# Shaping a nanobody against MsrA

The target was peptide methionine sulfoxide reductase MsrA.

Target sequence: MEKATFAAGCFWGVQVKFARLDGVISTQVGFTGGHKENPTYEEVCSDETGHAEAVEVTFDPEKISYEQLLDVFWSIGKGVDVGSQYRSAIFYHSEEQKKLAEKSKPPLAVTKIVPASTFWRAEEYHQEYYKKTGRCGC

Starting nanobody: QVQLQESGGGLVQAGGSLRLSCAVSGIPVSRLTVYWYRQAPGKQRELVAIISWLGIINYADSAKGRFTISRDNTKNTVYLQMDNLKPEDTAVYYCNALRLTTHYWGQGTQVTVSS

Backbone model:
């Protein structure tokens, strides 16, 4: 099994697009790319933690390729803001993932391609907030 | 072999309209995320519009309200309808398609808007 980590705006909407794919074993939403350890959702909303909202995808590379996951990522067409919790970013887990992500990047995309770091899973309470409201909650 | 061919460019007076076409061969256009870019002489290339293979549409600020991107799966073609054209829209327009980390480019079509 392999992991892929993507940020493309509100992570609940992003998670749905990956979770439905054949070959995806599991998904989780959370925060990564910043410096605050054990961040709460409220802390991330301050934009002072440096974290992005992200989806971590666990997939079977014999059933779905990283290239296919990149196609889904770019199809979302969001994430024009650099440096916010809603930023567009690819967090690579290997040099092969980095190479493929860079190759796939459209010209002028603002997406940052950076090494994966600690992934902080979002708390269950905040997952239900999105389900109740249909909006990302800051 | 995937190939893209732009057409529909030309000379038009300010306030006029043009429809650009990006005809795709070698793969169903429904499998592609398609971008329109433009480049004016002496300027950097800029994004104009996107239609994703999921049907999600995005526009650059300069195009919003005047340009419409669309896809016709029957004709395997992506269109850019450009209305209320201005001289600053003068550029070579390129379509670009993404499939599995590979980008495909057309040759470009010239749009010239006179005052």
């Amino acid at each position: 099994m392999e992991k892929a980590t993507f940020a493309a705006g509100c992570f609940w909407g992003v998670q749905v697009k990956f979770a439905r794919l054949d070959g995806v074993i599991s998904t989780q939403v959370g925060f990564t790319g910043g410096h605050k350890e054990n961040p709460t959702y409220e802390e991330v909303c301050s934009d002072e933690t440096g974290h992005a909202e992200a989806v971590e995808v666990t997939f079977d590379p014999e059933k779905i390729s990283y290239e296919q996951l990149l196609d889904v990522f770019w199809s979302i067409g969001k994430g024009v803001d650099v440096g916010s919790q809603y930023r567009s970013a690819i967090f690579y887990h290997s040099e092969e993932q980095k190479k493929l992500a860079e190759k796939s990047k459209p010209p002028l995309a603002v997406t940052k391609i950076v090494p994966a770091s600690t992934f902080w899973r979002a708390e269950e309470y905040h997952q239900e907030y999105y389900k109740k409201t249909g909006r990302c909650g800051c | 072999q995937v190939q893209l061919q732009e057409s529909g460019g030309g000379l038009v007076q300010a306030g006029g309209s043009l429809r650009l076409s990006c005809a795709v061969s070698g793969i169903p256009v429904s499998r592609l995320t398609v971008y329109w870019y433009r480049q004016a002489p002496g300027k950097q290339r800029e994004l104009v519009a996107i239609i994703s293979w999921l049907g999600i549409i995005n526009y650059a600020d300069s195009a919003k309200g005047r340009f419409t991107i669309s896809r016709d799966n029957t004709k395997n073609t992506v269109y850019l309808q450009m209305d209320n054209l201005k001289p600053e829209d003068t550029a070579v327009y390129y379509c670009n398609a993404l499939r599995l980390t590979t980008h495909y480019w057309g040759q470009g079509t010239q749009v010239t808007v006179s005052s």

All structures and binding changes described here were predicted by computation, and none was checked by experiment.

## CDR2 and CDR3 along the target helix

The first mutant made the binder swaps S52V and L98F. In CDR2, S52 had rested against target S75, and in CDR3, L98 had packed against target W74. Given these swaps, the binder was predicted to bind far worse. No reliable bound pose emerged, perhaps because a larger side chain crowded the target helix. The starting design was kept.

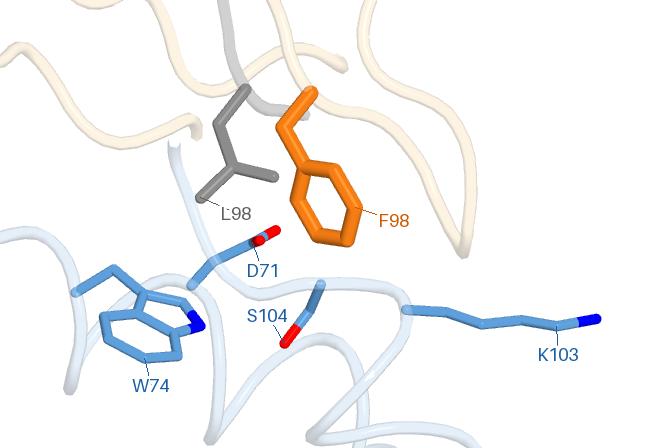
L98F near target D71, W74, K103 and S104, with the old side chain gray, the new one orange and target residues blue. Each close-up shows one of several predicted models, with close polar atoms joined by dashes; the text follows the consensus of the predictions, so the two can differ.

The next mutant combined S52T, R99K and H103Q. Binder S52 had touched target S75, R99 had formed a salt bridge with target D71, and H103 had hydrogen-bonded to the target's S104 backbone while lying against its P106. For this binder, the swaps greatly hindered predicted binding. The complex could not be modelled convincingly, so preserving the positive charge at position 99 was not enough to make the set tolerable.

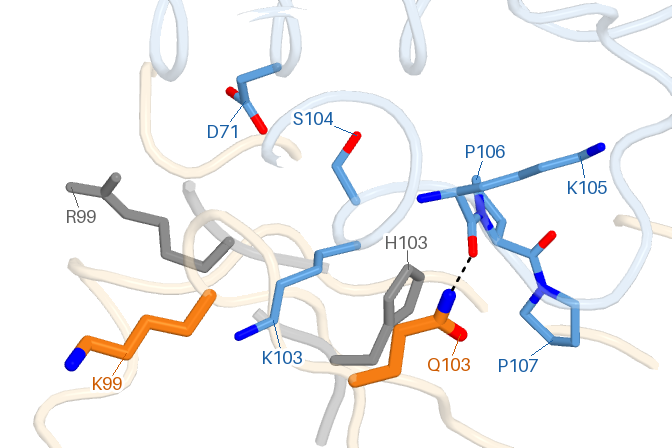
H103Q and R99K near target D71, S104 and P106.

T33N and I56D replaced a CDR1 threonine that grazed target S75 and a CDR2 isoleucine that lay against target K17. In predicted binding, this mutant was far superior to the best design so far. N33 hydrogen-bonded to the backbone of target D71, D56 formed salt bridges with target K17 and R20, and binder Y35 gained a hydrogen bond to the backbone of target W74. A carboxylate plausibly suited that basic patch better than a hydrocarbon, though either swap could have driven the gain. Both were carried forward.

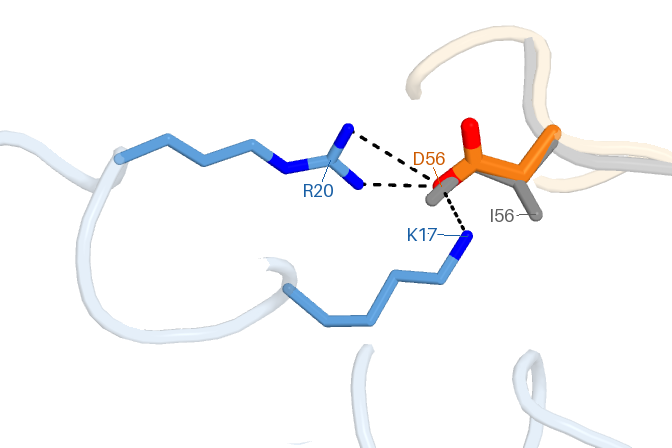
I56D near target K17 and R20, with the old binder laid onto the new pose.

S52G and R99G removed side chains that now only brushed target S75 and D71, respectively. With these swaps, modelled binding weakened. The glycines remained in marginal contact, but binder L100 lost its packing against target Q68. Glycine loosens a backbone, so G99 may have unsettled its neighbour.

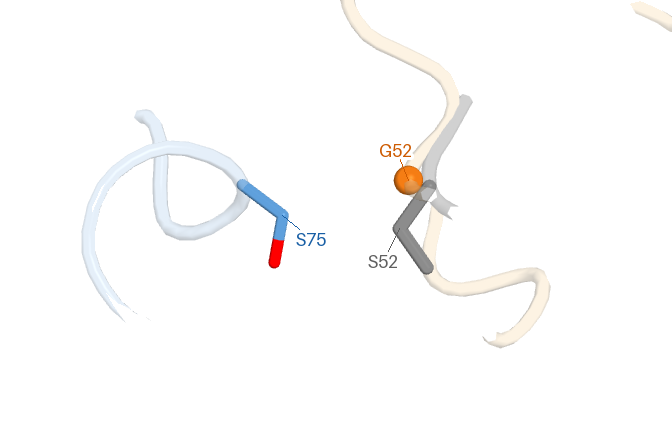
S52G beside target S75.

L98T and L100V both changed CDR3. Binder L98 had rested on target D71 and W74, while binder L100 had packed against target E67 and Q68 and hydrogen-bonded through its backbone to target D71. With the pair in place, computed binding fell sharply, leaving no dependable pose. The shorter, beta-branched side chains may have failed to fill the space the leucines occupied.

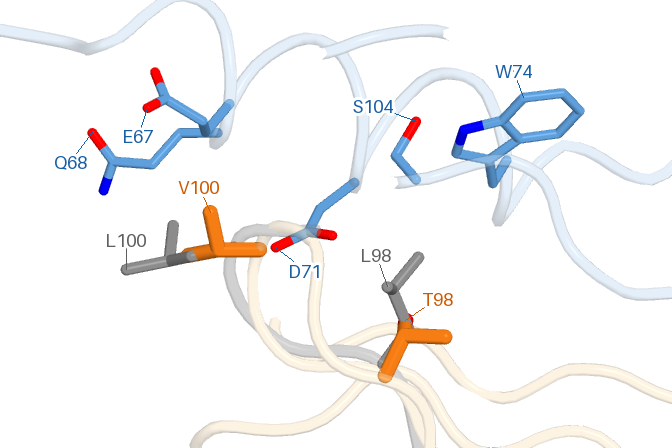
L100V and L98T near target E67, Q68, D71 and W74.

Another mutant carried L54Y, Y59P and L98Y. Binder L54 had leaned on target R20, Y59 had lacked a steady partner, and L98 had met target D71 and W74. Given this set, the binder was expected to bind much worse, and its placement became uncertain. Tyrosine could have been too bulky at either site, or proline could have distorted the strand leaving CDR2.

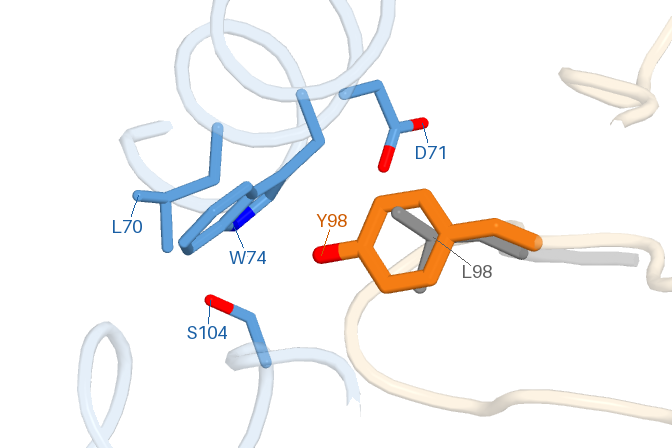
L98Y near target L70, D71, W74 and S104.

Y35V, Y59F and L100D came together. Binder Y35 had hydrogen-bonded to the backbone of target W74, Y59 had made no lasting contact, and L100 had lain across target E67 and Q68. These swaps hindered modelled binding. Neither V35 nor F59 held a contact. D100 kept the backbone hydrogen bond to target D71 and the packing against target E67, but brought its negative charge close to that of D71. Repulsion and the lost tyrosine bond probably both contributed.

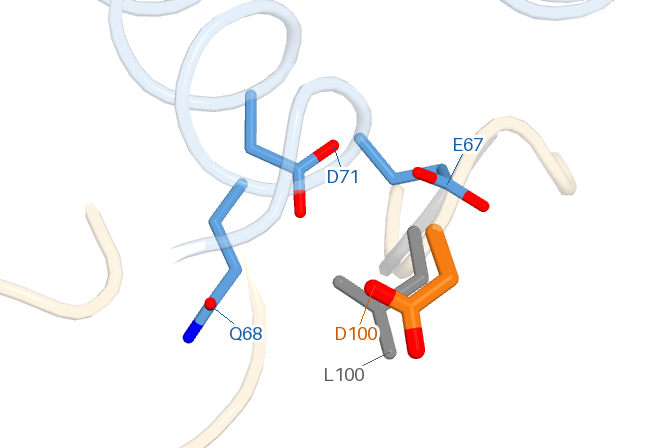
L100D near target E67, Q68 and D71.

S52L and L54D altered CDR2 where S52 had skimmed target S75 and L54 had packed against target R20. The mutant was predicted to be far inferior to the best design so far and gave no credible pose. Although an aspartate near arginine might seem attractive, leucine at position 52 may simply not have fitted.

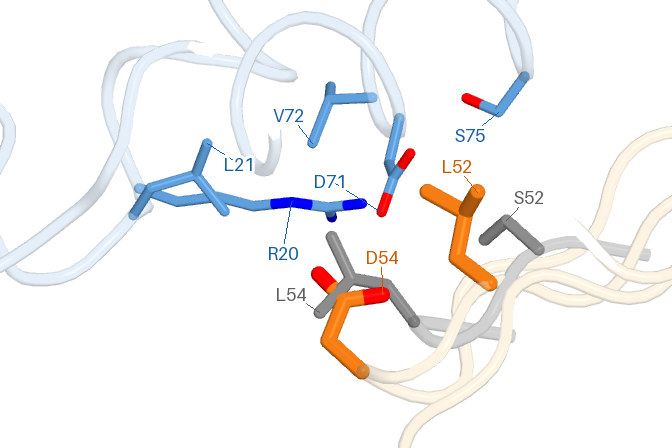
S52L and L54D near target R20, V72 and S75.

Y59S and L100T replaced a tyrosine without steady contacts and the leucine covering target E67 and Q68. With these swaps, predicted binding weakened greatly, and no clear binding mode remained. Threonine, like valine, branches close to the backbone and may have suited position 100 poorly, though Y59 could also have supported the binder's fold. The design carrying only T33N and I56D still led.

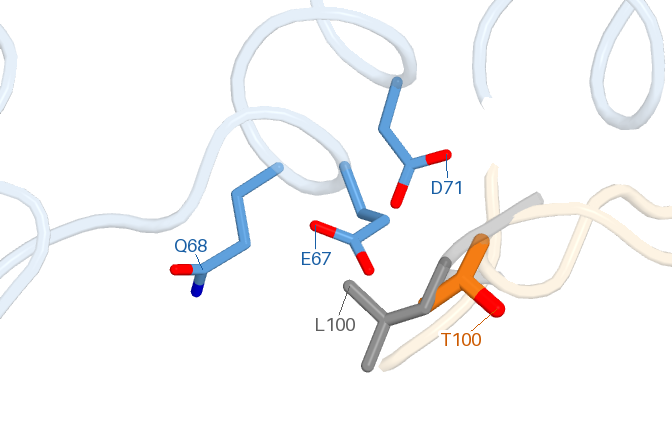
L100T near target E67, Q68 and D71.

## The surfaces around target S75 and S104

The next mutant combined I50H, W53L and T101V. Binder I50 had touched target S75, W53 had touched target V72, and T101 had nestled among target E67, L100, K103 and S104. With these swaps in place, computed binding rose, and all were carried forward.

H50 lightly touched target W74 and S75, L53 packed against target D71, and V101 kept threonine's partners. Elsewhere, binder N33 gained packing against target S75, Y35 against target P106, and Y37 gained a hydrogen bond to the backbone of target P107. In exchange, binder Y35 and N58 lost hydrogen bonds to the target backbone, and D56 lost its salt bridge to target R20. The binder seemed to have settled differently, and no single contact explained the gain.

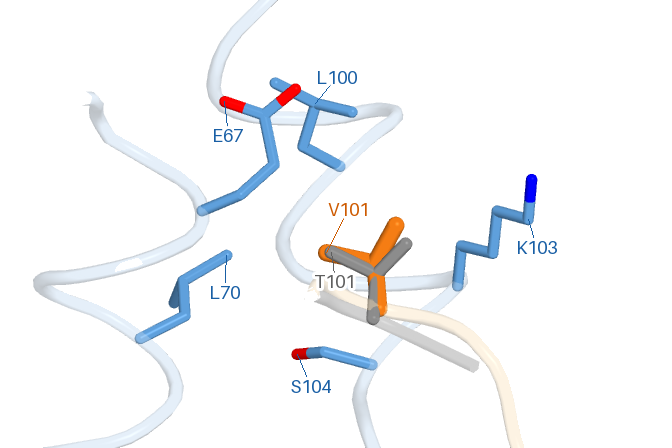
T101V among target E67, L70, L100, K103 and S104.

D56Y and L98F replaced the aspartate paired with target K17 and the leucine now resting on target W74 and S104. Given these swaps, the binder was predicted to bind far worse. It found no trustworthy pose, plausibly because it lost a salt bridge while adding a rigid ring where leucine had fitted.

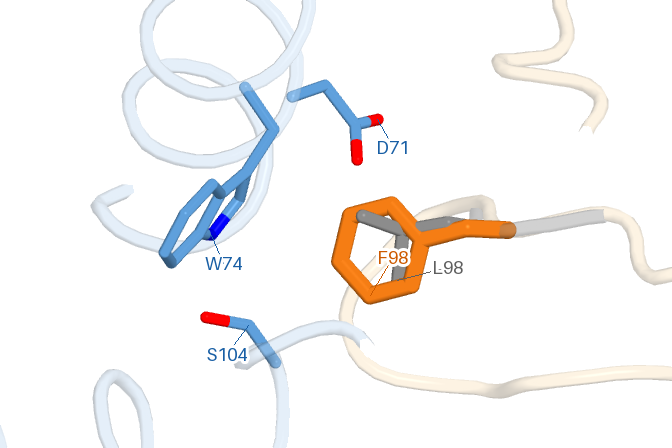
L98F near target D71, W74 and S104.

L54T, L98R and L100I each removed a binder leucine: L54 from target S75, L98 from target W74 and S104, and L100 from target E67 and Q68. For this binder, the set severely hindered modelled binding and left the pose unresolved. Burying a charge at position 98 may have been costly, and isoleucine again put a beta branch at position 100.

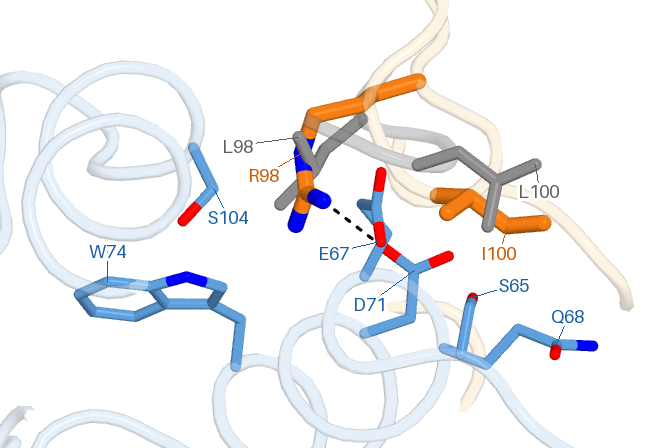
L98R and L100I near target E67, Q68, D71 and W74.

S52G, L53F and V101T followed. Binder S52 had packed against target S75, L53 against target D71, and V101 against target E67, L100, K103 and S104. In predicted binding, the mutant was superior to the best design so far, and its swaps were kept.

G52 only grazed target S75, F53 spread over target D71, V72 and S75, and the restored T101 kept the same neighbours. Binder H50 gained a hydrogen bond to the backbone of target W74, and framework R45 reached target L108. Glycine may have made room for the ring to lie along the helix. S52G had earlier lost ground alongside R99G, so its value could not be judged apart from the accompanying swaps.

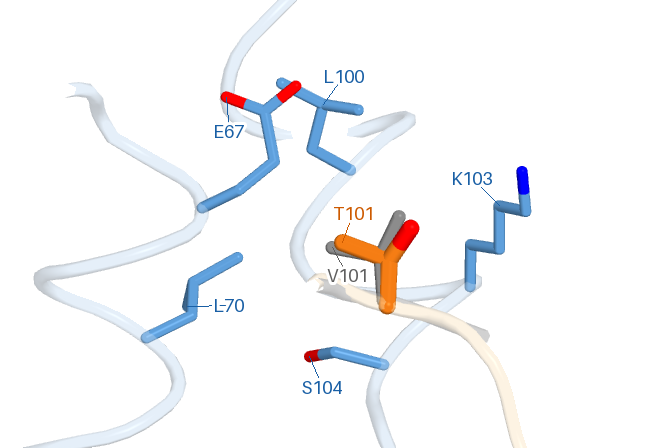
V101T among target E67, L70, L100, K103 and S104.

## The binder face opposite target V72, W74 and S75

F53H and L98H put histidines where F53 had covered target D71, V72 and S75 and L98 had met target W74 and S104. With these swaps, computed binding weakened. Both histidines kept those partners. The H53 backbone hydrogen-bonded to target S75, while binder H98 and H103 gained bonds to the target backbone at S104 and K103, respectively. However, binder T101 lost packing against target E67 and S104, and H103 against target S104. The added hydrogen bonds apparently did not repay looser packing and the burial of more polar rings.

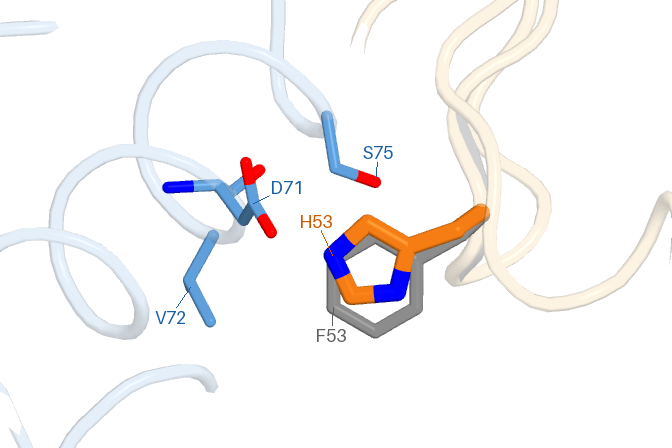
F53H near target D71, V72 and S75.

F53Y, G55R and R99M changed the ring over target D71, V72 and S75, a glycine brushing target S75, and an arginine brushing target D71. With these in place, predicted binding stayed about level, and the swaps were not kept. Y53 preserved the packing and added a hydrogen bond from its backbone to target S75. R55 and M99 still scarcely reached the target, which probably explained why such different side chains were tolerated.

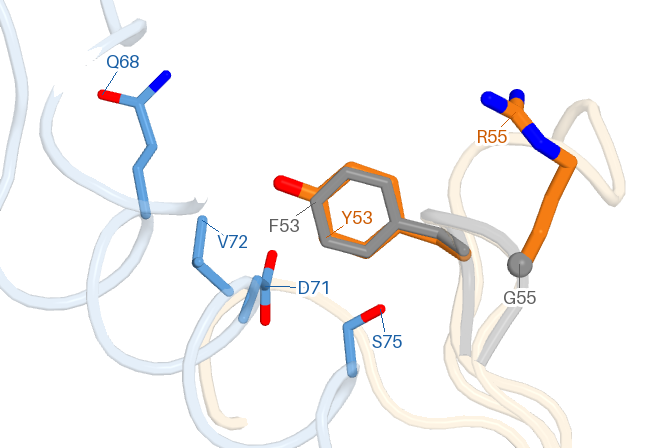
F53Y and G55R near target Q68, D71, V72 and S75.

Another mutant joined H50L, G52I and F53Y. All of the old residues had touched target S75, G52 only lightly, and H50 had bonded to the backbone of target W74. Given these swaps, the binder was expected to bind much worse, and no convincing complex emerged. Because F53Y had appeared in a neutral set, suspicion fell on bulk at position 52 and the loss of histidine's hydrogen bond.

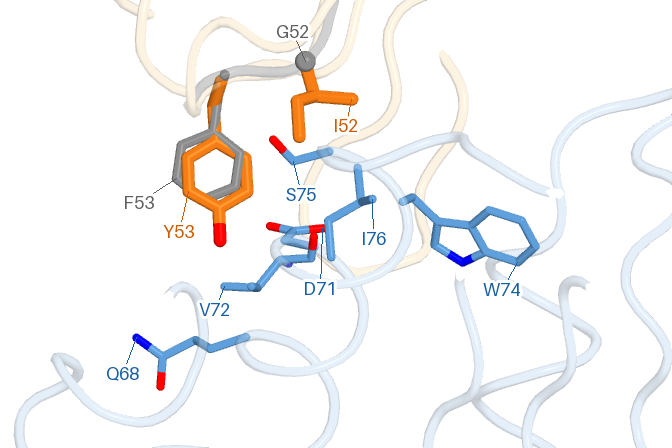
F53Y and G52I near target D71, V72, W74 and S75, with the mutant laid onto the earlier design's pose.

R31K, H50I and G52A changed an arginine with no steady contact, the histidine bonded to target W74, and the glycine beside target S75. For this binder, the swaps hindered predicted binding. A52 packed against target S75, but neither K31 nor I50 held a contact. Binder N33, R45 and H103 lost packing against target W74, L108 and S104, respectively. Losing the histidine or adding the methyl group may have nudged the binder out of place.

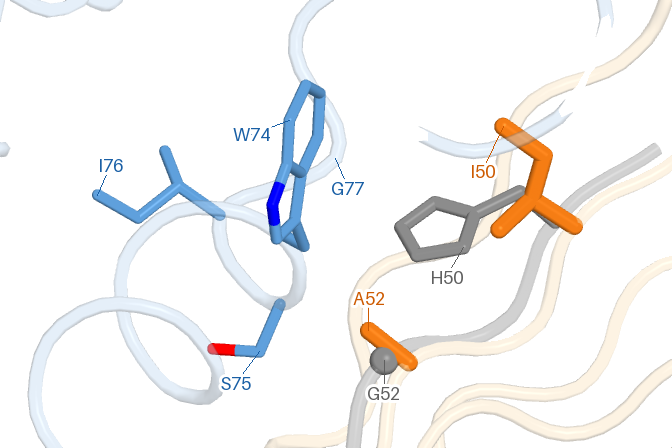
H50I and G52A near target W74, S75, I76 and G77.

## The whole interface

The best design overall carried T33N, I50H, S52G, W53F and I56D. It was predicted to bind far better than the start, with a confidently modelled interface.

Final nanobody: QVQLQESGGGLVQAGGSLRLSCAVSGIPVSRLNVYWYRQAPGKQRELVAHIGFLGDINYADSAKGRFTISRDNTKNTVYLQMDNLKPEDTAVYYCNALRLTTHYWGQGTQVTVSS

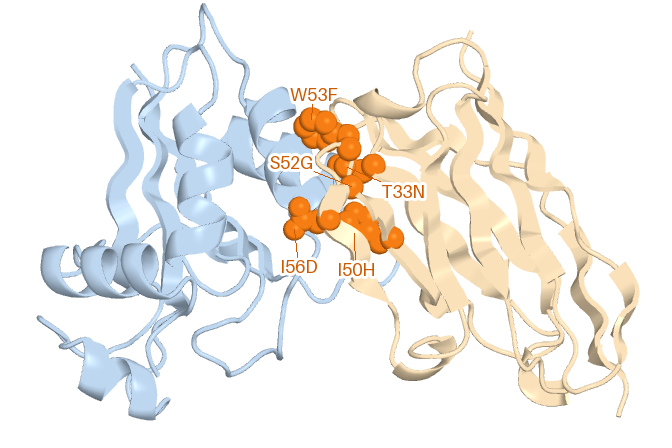
The final complex, with the target pale blue, the binder pale orange and side chains that differ from the start as orange spheres.

Because swaps always came in groups, preferences at single positions remained inferences. Along the target helix from D71 to S75, the predictions favored binder N33 and H50 as hydrogen-bond partners for the backbone, a very small residue at 52, and phenylalanine, or possibly tyrosine, at 53. They favored an acidic D56 facing target K17, leucines at binder positions 98 and 100, and a compact threonine or valine at 101. Binder Y35, Y37, R45, H103 and W105 completed the interface against the target's P106 to L108 loop, mostly through their rings.

The predictions disfavored sets that put branched side chains at binder position 52, aliphatic residues in place of H50, any tested replacement at 98, or beta-branched or acidic residues at 100. They also argued against adding hydrogen bonds at the expense of close packing.